The site on the putative hydrogenase nickel incorporation protein HypA of Candidatus Nitrospira inopinata posed a mixed chemical problem. A strand offered backbone hydrogen bonds beside a small hydrophobic patch on a helix, but glutamates and arginines surrounded both. A binder, here a nanobody, had to cover the nonpolar surface while accommodating charges of either sign. All structures and outcomes below were computed, and none was measured.

Target sequence: MHELHLMKQVVKAVEAGLASSPGAKPLTVRLKVRLGSHMMEHEPSTIQTSFELAARGTRLEGATVEIRPFDGKGWCPRCRWDGTLEGAALCPRCGGTMLQGQEAPEVVVHEVVVEE

Starting nanobody: QVQLQESGGGTVQPGGSLKLSCSAAPEIASSIKTMGWFRQAPGQEREFVAGIQLEIRIIYYADSVKGRFTISRDNAMNAVYLQMNSVKAEDTAVYYCAADRGSRVRMRLSDVDYWGQGTQVTVSS

Backbone model:
Amino acid sequence: MHELHLMKQVVKAVEAGLASSPGAKPLTVRLKVRLGSHMMEHEPSTIQTSFELAARGTRLEGATVEIRPFDGKGWCPRCRWDGTLEGAALCPRCGGTMLQGQEAPEVVVHEVVVEE
Amino acid sequence: QVQLQESGGGTVQPGGSLKLSCSAAPEIASSIKTMGWFRQAPGQEREFVAGIQLEIRIIYYADSVKGRFTISRDNAMNAVYLQMNSVKAEDTAVYYCAADRGSRVRMRLSDVDYWGQGTQVTVSS
Repeated sequence: MHELHLMKQVVKAVEAGLASSPGAKPLTVRLKVRLGSHMMEHEPSTIQTSFELAARGTRLEGATVEIRPFDGKGWCPRCRWDGTLEGAALCPRCGGTMLQGQEAPEVVVHEVVVEE
Repeated sequence: QVQLQESGGGTVQPGGSLKLSCSAAPEIASSIKTMGWFRQAPGQEREFVAGIQLEIRIIYYADSVKGRFTISRDNAMNAVYLQMNSVKAEDTAVYYCAADRGSRVRMRLSDVDYWGQGTQVTVSS
């Protein structure tokens, strides 16, 4: 399933980021999801169920997921910043190339709140 | 040479809000992986408040501030912020920005590679 595959990639990315913090327990995973993506065609409960299934047996088991849409008109992969820069193609903050439409990621990890 | 610059300190009433800012000099920005805040009240040890790992934004809060303070970062400015809400008298302290080249989000005093000069926050009625 597309949703489960993406959530497994999210879990893998978060676990990699926590490698330097072995005692940290993820509480909340905040995701940005591109508007108009296949992921956004599903009910919020389906997205949450896919995350829960992907997180089972991992460090993220039991974590809460929060979904925040972004419009996909501009994404800076260097700054990890979503903006609405039609036609400009350059990030106003770092000067790097902005991604648009299908070139922008469907799902990104925005923040992870942890405890020990 | 100032490597971390804090601002936003001041006096605030109990229950009020205050926002602290810290910016990292360009010379250190590419090497630091974690930023955060410590605080020190008179006669007390400097204590951790909040930390954020800069690459993936892994965030950790001390128990005493969880739910009341929010740490965030400006991706393009190499800056972090501490939004302090529902402040209490025990939040009165000098707040220090801290930066570390390691990826541990709950920084220890010995982990910190760069310190700011501190900004005073005073909670008084």

Residues were numbered sequentially along each chain, without an antibody numbering scheme. Every substitution was made in the nanobody.

## Variant 1: Arg57 to Lys

Changing Arg57 to Lys in CDR2 left computed binding about level with the starting design. The arginine had rested against the target's His110 and Glu111, close to the like charge of its Arg80. Lysine gave up His110 and avoided that close approach, while keeping Glu111 and a backbone hydrogen bond to target Val112. The starting design was retained.

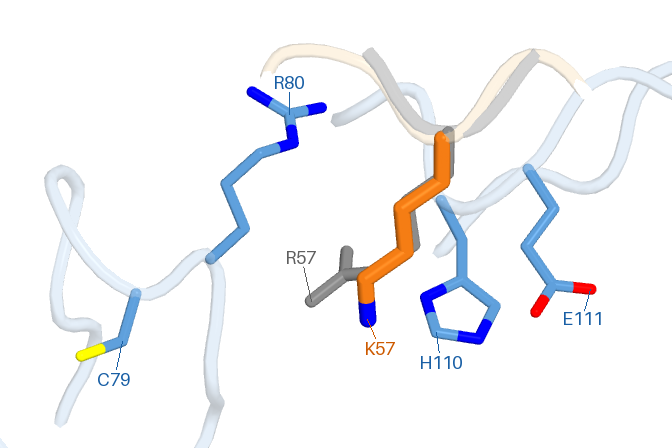
Arg57 to Lys, with the old side chain gray, the new one orange, and target Cys79, Arg80, His110 and Glu111 blue. Dashes in these pictures mark polar contacts in a single prediction; a bond that most other predictions lack is treated as absent in the text.

## Variant 2: Glu55 to Gly

Substituting Glu55 to Gly in CDR2 was predicted to stabilize the complex. Both residues only grazed target Arg80, and a salt bridge between binder Arg106 and target Glu116 disappeared, so the contacts did not explain the gain. Glycine may have let the loop settle more easily. This variant became the best design so far, and Gly55 was carried forward.

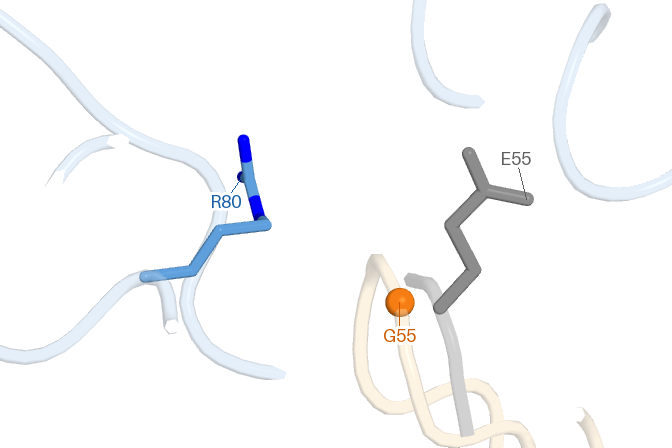
Glu55 to Gly, shown with target Arg80.

## Variant 3: Ser103 to Asp

With Ser103 to Asp in CDR3, the modelled interface was essentially unchanged in quality. Serine had brushed the target's Ser20 and Ser21, whereas aspartate formed a hydrogen bond to Ser20. That bond may only have repaid the cost of drawing a carboxylate away from water. Ser103 stayed.

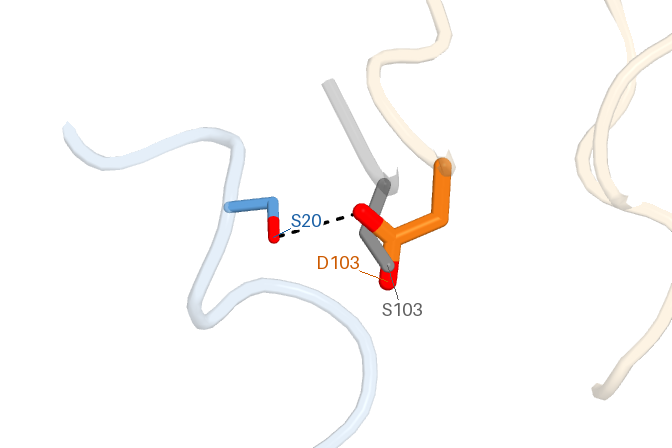
Ser103 to Asp, shown with target Ser20.

## Variant 4: Ile59 to Tyr

Computed binding went down sharply on changing Ile59 to Tyr in CDR2. Isoleucine had lain against target Glu111 and Val113 while its backbone hydrogen-bonded to Val112 and Val114. The tyrosine variant could not be placed on the target with confidence, so its contacts were unknown. The ring was plausibly too bulky for a position held so close to the strand, and it was rejected.

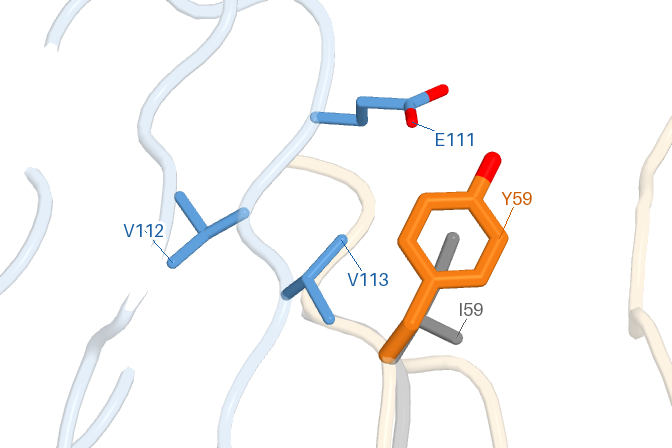
Ile59 to Tyr, shown with target Glu111, Val112 and Val113.

## Variant 5: Arg57 to Ile

The modelled interface deteriorated with Arg57 to Ile. In the best design so far, the arginine touched target Glu111 and made the backbone bond to Val112, and isoleucine did both too. The binder even gained a backbone hydrogen bond from Asn75 to target Trp81 and recovered the salt bridge from Arg106 to target Glu116. The contacts therefore gave no reason for the decline, though a branched nonpolar group may have suited these charged surroundings poorly. Arg57 remained.

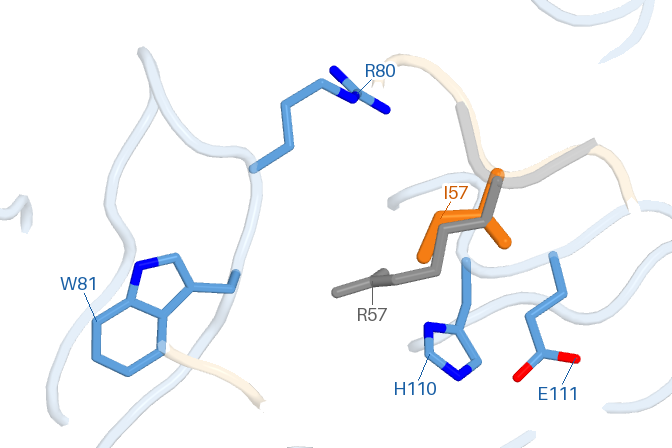
Arg57 to Ile, shown with target Arg80, Trp81, His110 and Glu111.

## Variant 6: Ile59 to Leu

Ile59 to Leu made no appreciable difference to computed binding. Leucine reproduced the packing on target Glu111 and Val113 and both backbone bonds. The position apparently accepted either branching pattern in an aliphatic side chain of this size. With nothing gained, Ile59 was kept.

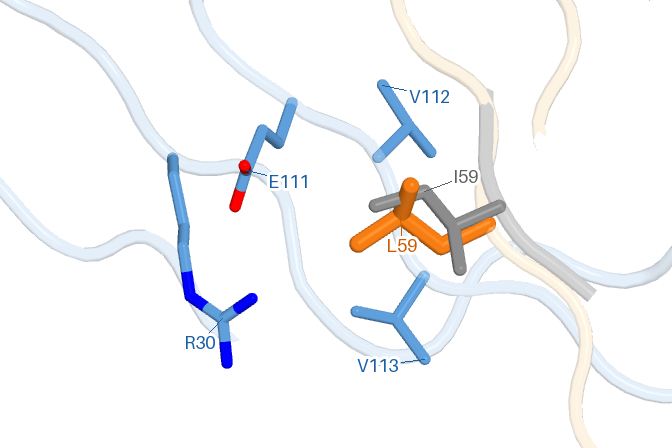
Ile59 to Leu, shown with target Arg30, Glu111, Val112 and Val113.

## Variant 7: Ile59 to Thr

The substitution Ile59 to Thr was predicted to destabilize the complex. Threonine preserved the backbone pairing and still touched target Glu111, adding hydrogen bonds to that residue and to the backbone of Val112. However, it lost the packing on Val113. The new polar bonds seemingly could not replace the nonpolar bulk of isoleucine or leucine, and the variant was dropped.

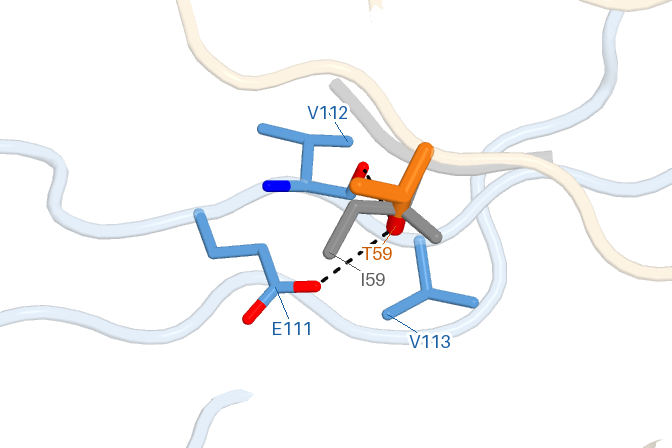
Ile59 to Thr, shown with target Glu111, Val112 and Val113.

## Variant 8: Ile56 to Ser

When CDR2 was changed from Ile56 to Ser, the modelled interface deteriorated severely. Isoleucine had bridged Ala13 on the target helix and Val109 on the strand. Serine made only glancing contact with Gly17 and Val109. A small hydroxyl side chain probably left this hydrophobic patch uncovered, so Ile56 was retained.

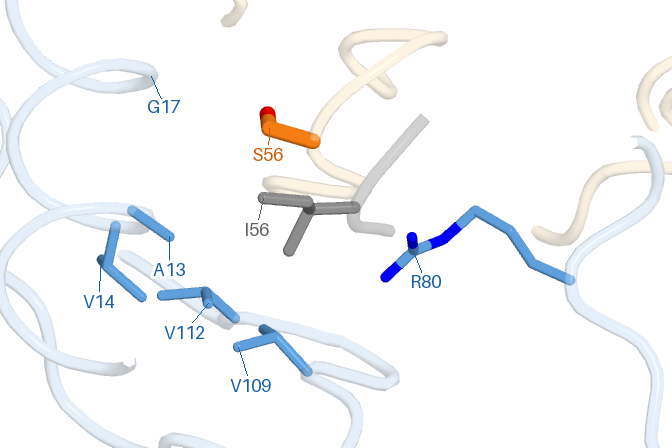
Ile56 to Ser, shown with target Ala13, Val14, Gly17, Arg80, Val109 and Val112.

## Variant 9: Met107 to Ser

Computed binding held roughly steady after Met107 to Ser in CDR3. Neither residue made a persistent contact with the target, which likely explained why so different a side chain mattered so little. The substitution was not carried forward.

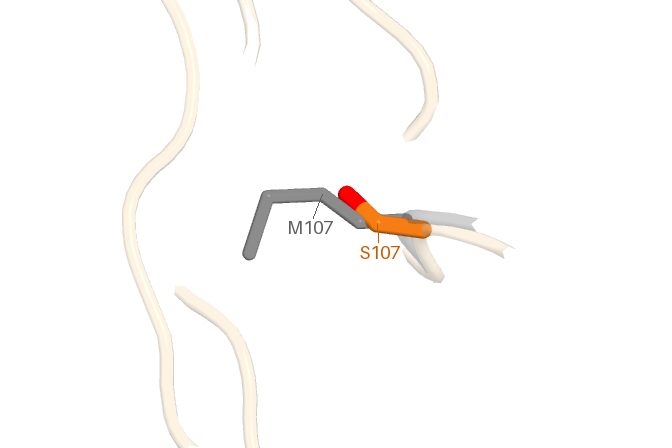
Met107 to Ser, with no target residue near enough to be drawn.

## Variant 10: Arg57 to Tyr

Arg57 to Tyr sent computed binding down. Tyrosine kept the contact with target Glu111 and the backbone bond to Val112, and also packed against His110. As with isoleucine, extra contact brought no benefit, suggesting that stiff bulk fitted here less comfortably than the flexible chains of arginine and lysine. The variant was set aside.

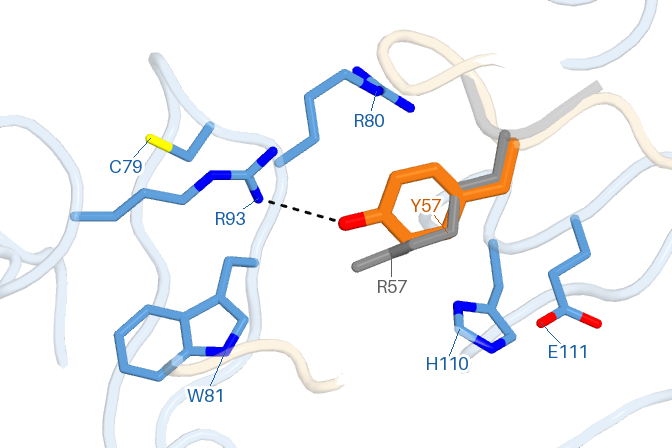
Arg57 to Tyr, shown with target Cys79, Arg80, Trp81, Arg93, His110 and Glu111.

## Variant 11: Ile58 to Leu

Exchanging Ile58 to Leu in CDR2 was predicted to destabilize the complex. Isoleucine had spanned target Gly17, Leu18 and Val114, whereas leucine met Leu18 and Val112.

Neighbouring contacts shifted too. Binder Gln53 traded its hydrogen bond to the backbone of target Gly17 for one to Ser20, and binder Ile56 came against Gly17. Binder Lys66 lost its salt bridge to target Glu115, while binder Arg104 gained one to Glu116. The altered branching appeared to disturb the fit between helix and strand, and Ile58 stayed.

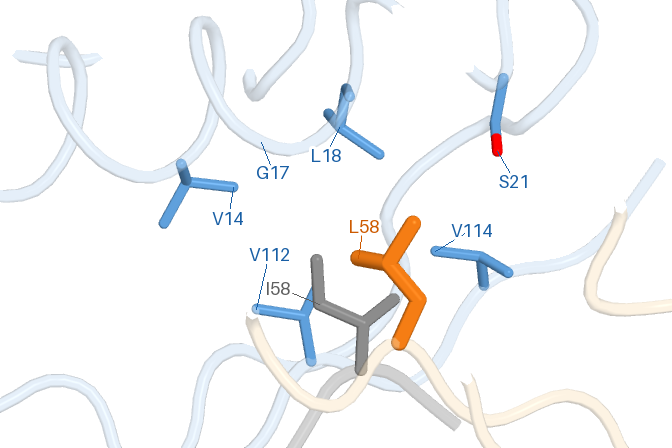
Ile58 to Leu, shown with target Val14, Gly17, Leu18, Ser21, Val112 and Val114.

## Variant 12: Tyr60 to Glu

The modelled interface neither improved nor deteriorated noticeably with Tyr60 to Glu in CDR2. Tyrosine had lain across target Val114, Glu115 and Glu116. Glutamate packed on the first two and hydrogen-bonded to the backbone of Glu116, but sat near that residue's negative charge. Binder Arg104 also formed a salt bridge with Glu116. Attraction and repulsion may have cancelled, and Tyr60 was left in place.

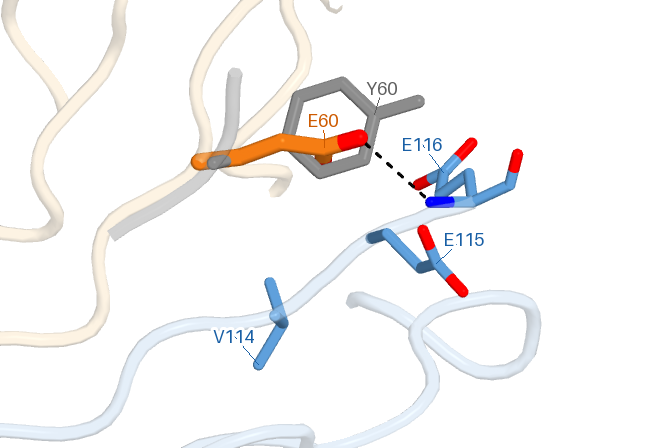
Tyr60 to Glu, shown with target Val114, Glu115 and Glu116.

## Variant 13: Ile58 to Met

For Ile58 to Met, computed binding went down. Methionine kept target Gly17 and Leu18 and reached Val14 and Val112, but, like leucine, lost Val114. That shared loss suggested that the shape of isoleucine mattered more than hydrophobicity alone. The best design so far was unchanged.

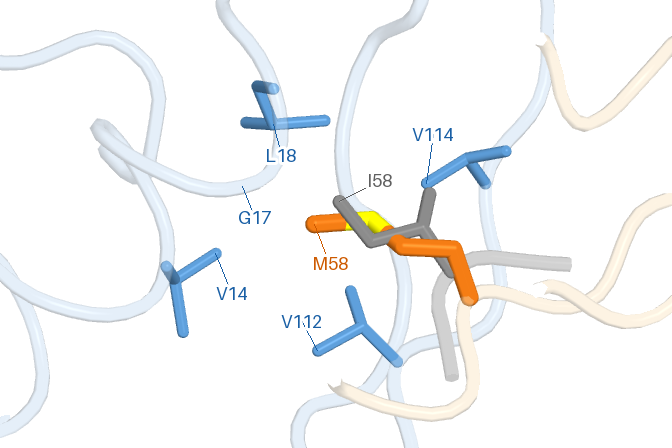
Ile58 to Met, shown with target Val14, Gly17, Leu18, Val112 and Val114.

## Variant 14: Arg57 to Gly

The modelled interface improved on changing Arg57 to Gly. The packing on target Glu111 vanished, but the backbone bond to Val112 survived. In the binder framework, Arg73 gained a hydrogen bond to the backbone of target His110, and Ala76 came to rest on Trp81.

Since lysine had been neutral and isoleucine and tyrosine unfavourable, this position seemed to contribute mainly through its backbone. Removing the side chain may have let the framework approach. Gly57 joined Gly55 in the best design so far.

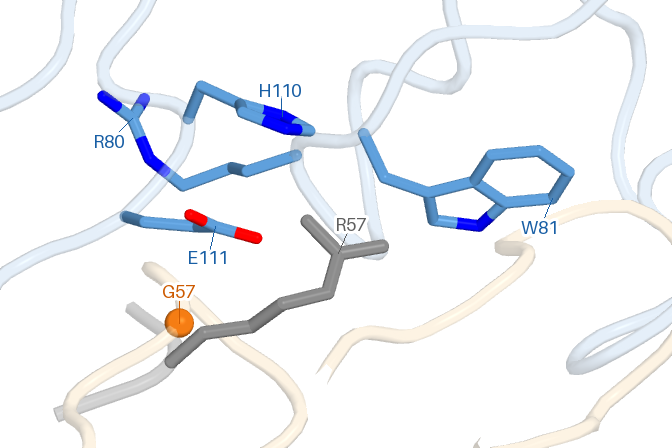
Arg57 to Gly, shown with target Arg80, Trp81, His110 and Glu111.

## Variant 15: Tyr60 to Leu

Tyr60 to Leu was predicted to stabilize the complex. Leucine touched the same target residues as tyrosine: Val114, Glu115 and Glu116. Elsewhere, binder Asp74 gained a salt bridge to target Arg93, and binder Ala76 moved from Trp81 to Arg93. Against this, binder Arg73 approached the like-charged target Arg80, and binder Ile59 and Tyr61 lost contact with Val113.

A compact aliphatic group may have allowed a better overall seating, although these mixed changes identified no single cause. Leu60 was carried forward.

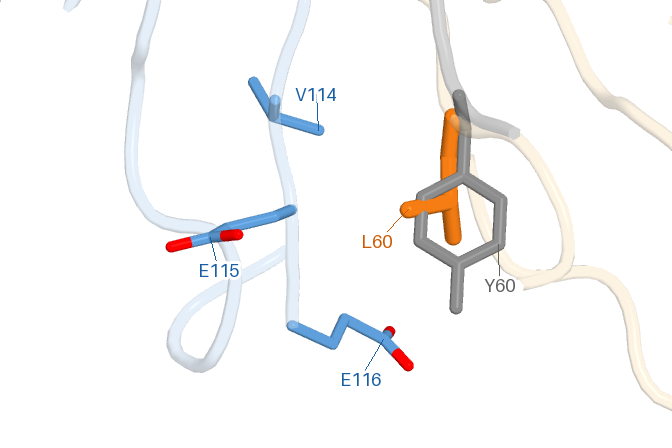
Tyr60 to Leu, shown with target Val114, Glu115 and Glu116.

## Variant 16: Leu60 to His

Computed binding went down with Leu60 to His. Histidine contacted the same three target residues as leucine. Binder Ile59 and Tyr61 regained target Val113, while the salt bridge from binder Asp74 to target Arg93 broke. This partly restored the arrangement seen with tyrosine, hinting that a ring here favoured a less advantageous seating. Leu60 was retained.

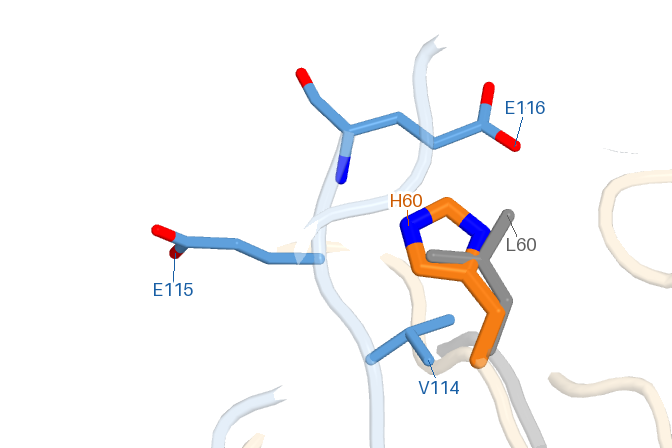
Leu60 to His, shown with target Val114, Glu115 and Glu116.

## What the predictions favored

The overall best was variant 15, combining Glu55 to Gly, Arg57 to Gly and Tyr60 to Leu. Its interface was modelled with confidence, and its computed binding was far above that of the starting design.

Final nanobody: QVQLQESGGGTVQPGGSLKLSCSAAPEIASSIKTMGWFRQAPGQEREFVAGIQLGIGIILYADSVKGRFTISRDNAMNAVYLQMNSVKAEDTAVYYCAADRGSRVRMRLSDVDYWGQGTQVTVSS

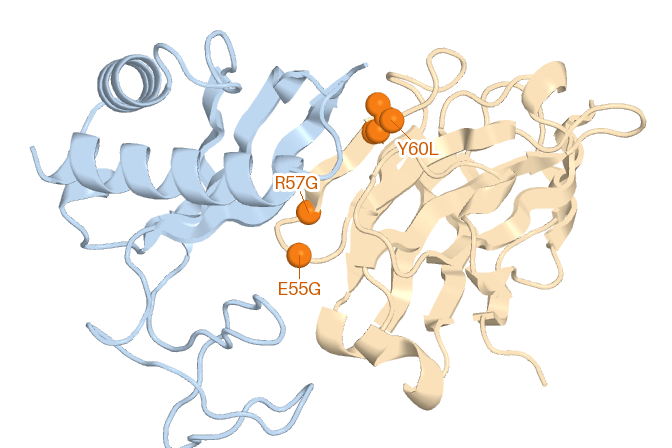
The final complex, with the target pale blue, the binder pale orange, and side chains that differ from the start as orange spheres.

The predictions favored an interface carried by CDR2, with the backbone of binder positions 57 and 59 paired to target Val112 and Val114. Beside this pairing, binder Ile56 covered target Val14 and Val109, and binder Ile58 fitted against Gly17, Leu18 and Val114. Position 59 suited isoleucine or leucine, position 60 did best with leucine, and positions 55 and 57 with glycine. At the edges, the final model had salt bridges from binder Asp74 to target Arg93 and from binder Arg106 to target Glu116, although neither binder residue was varied.

The predictions argued against a small polar residue at 56 or 59, an aromatic ring at 59, stiff bulk at 57, leucine or methionine at 58, and histidine in place of Leu60. Added hydrogen bonds were no guarantee of better computed binding. The modelled site rewarded well-shaped aliphatic side chains and room for the backbones to pair.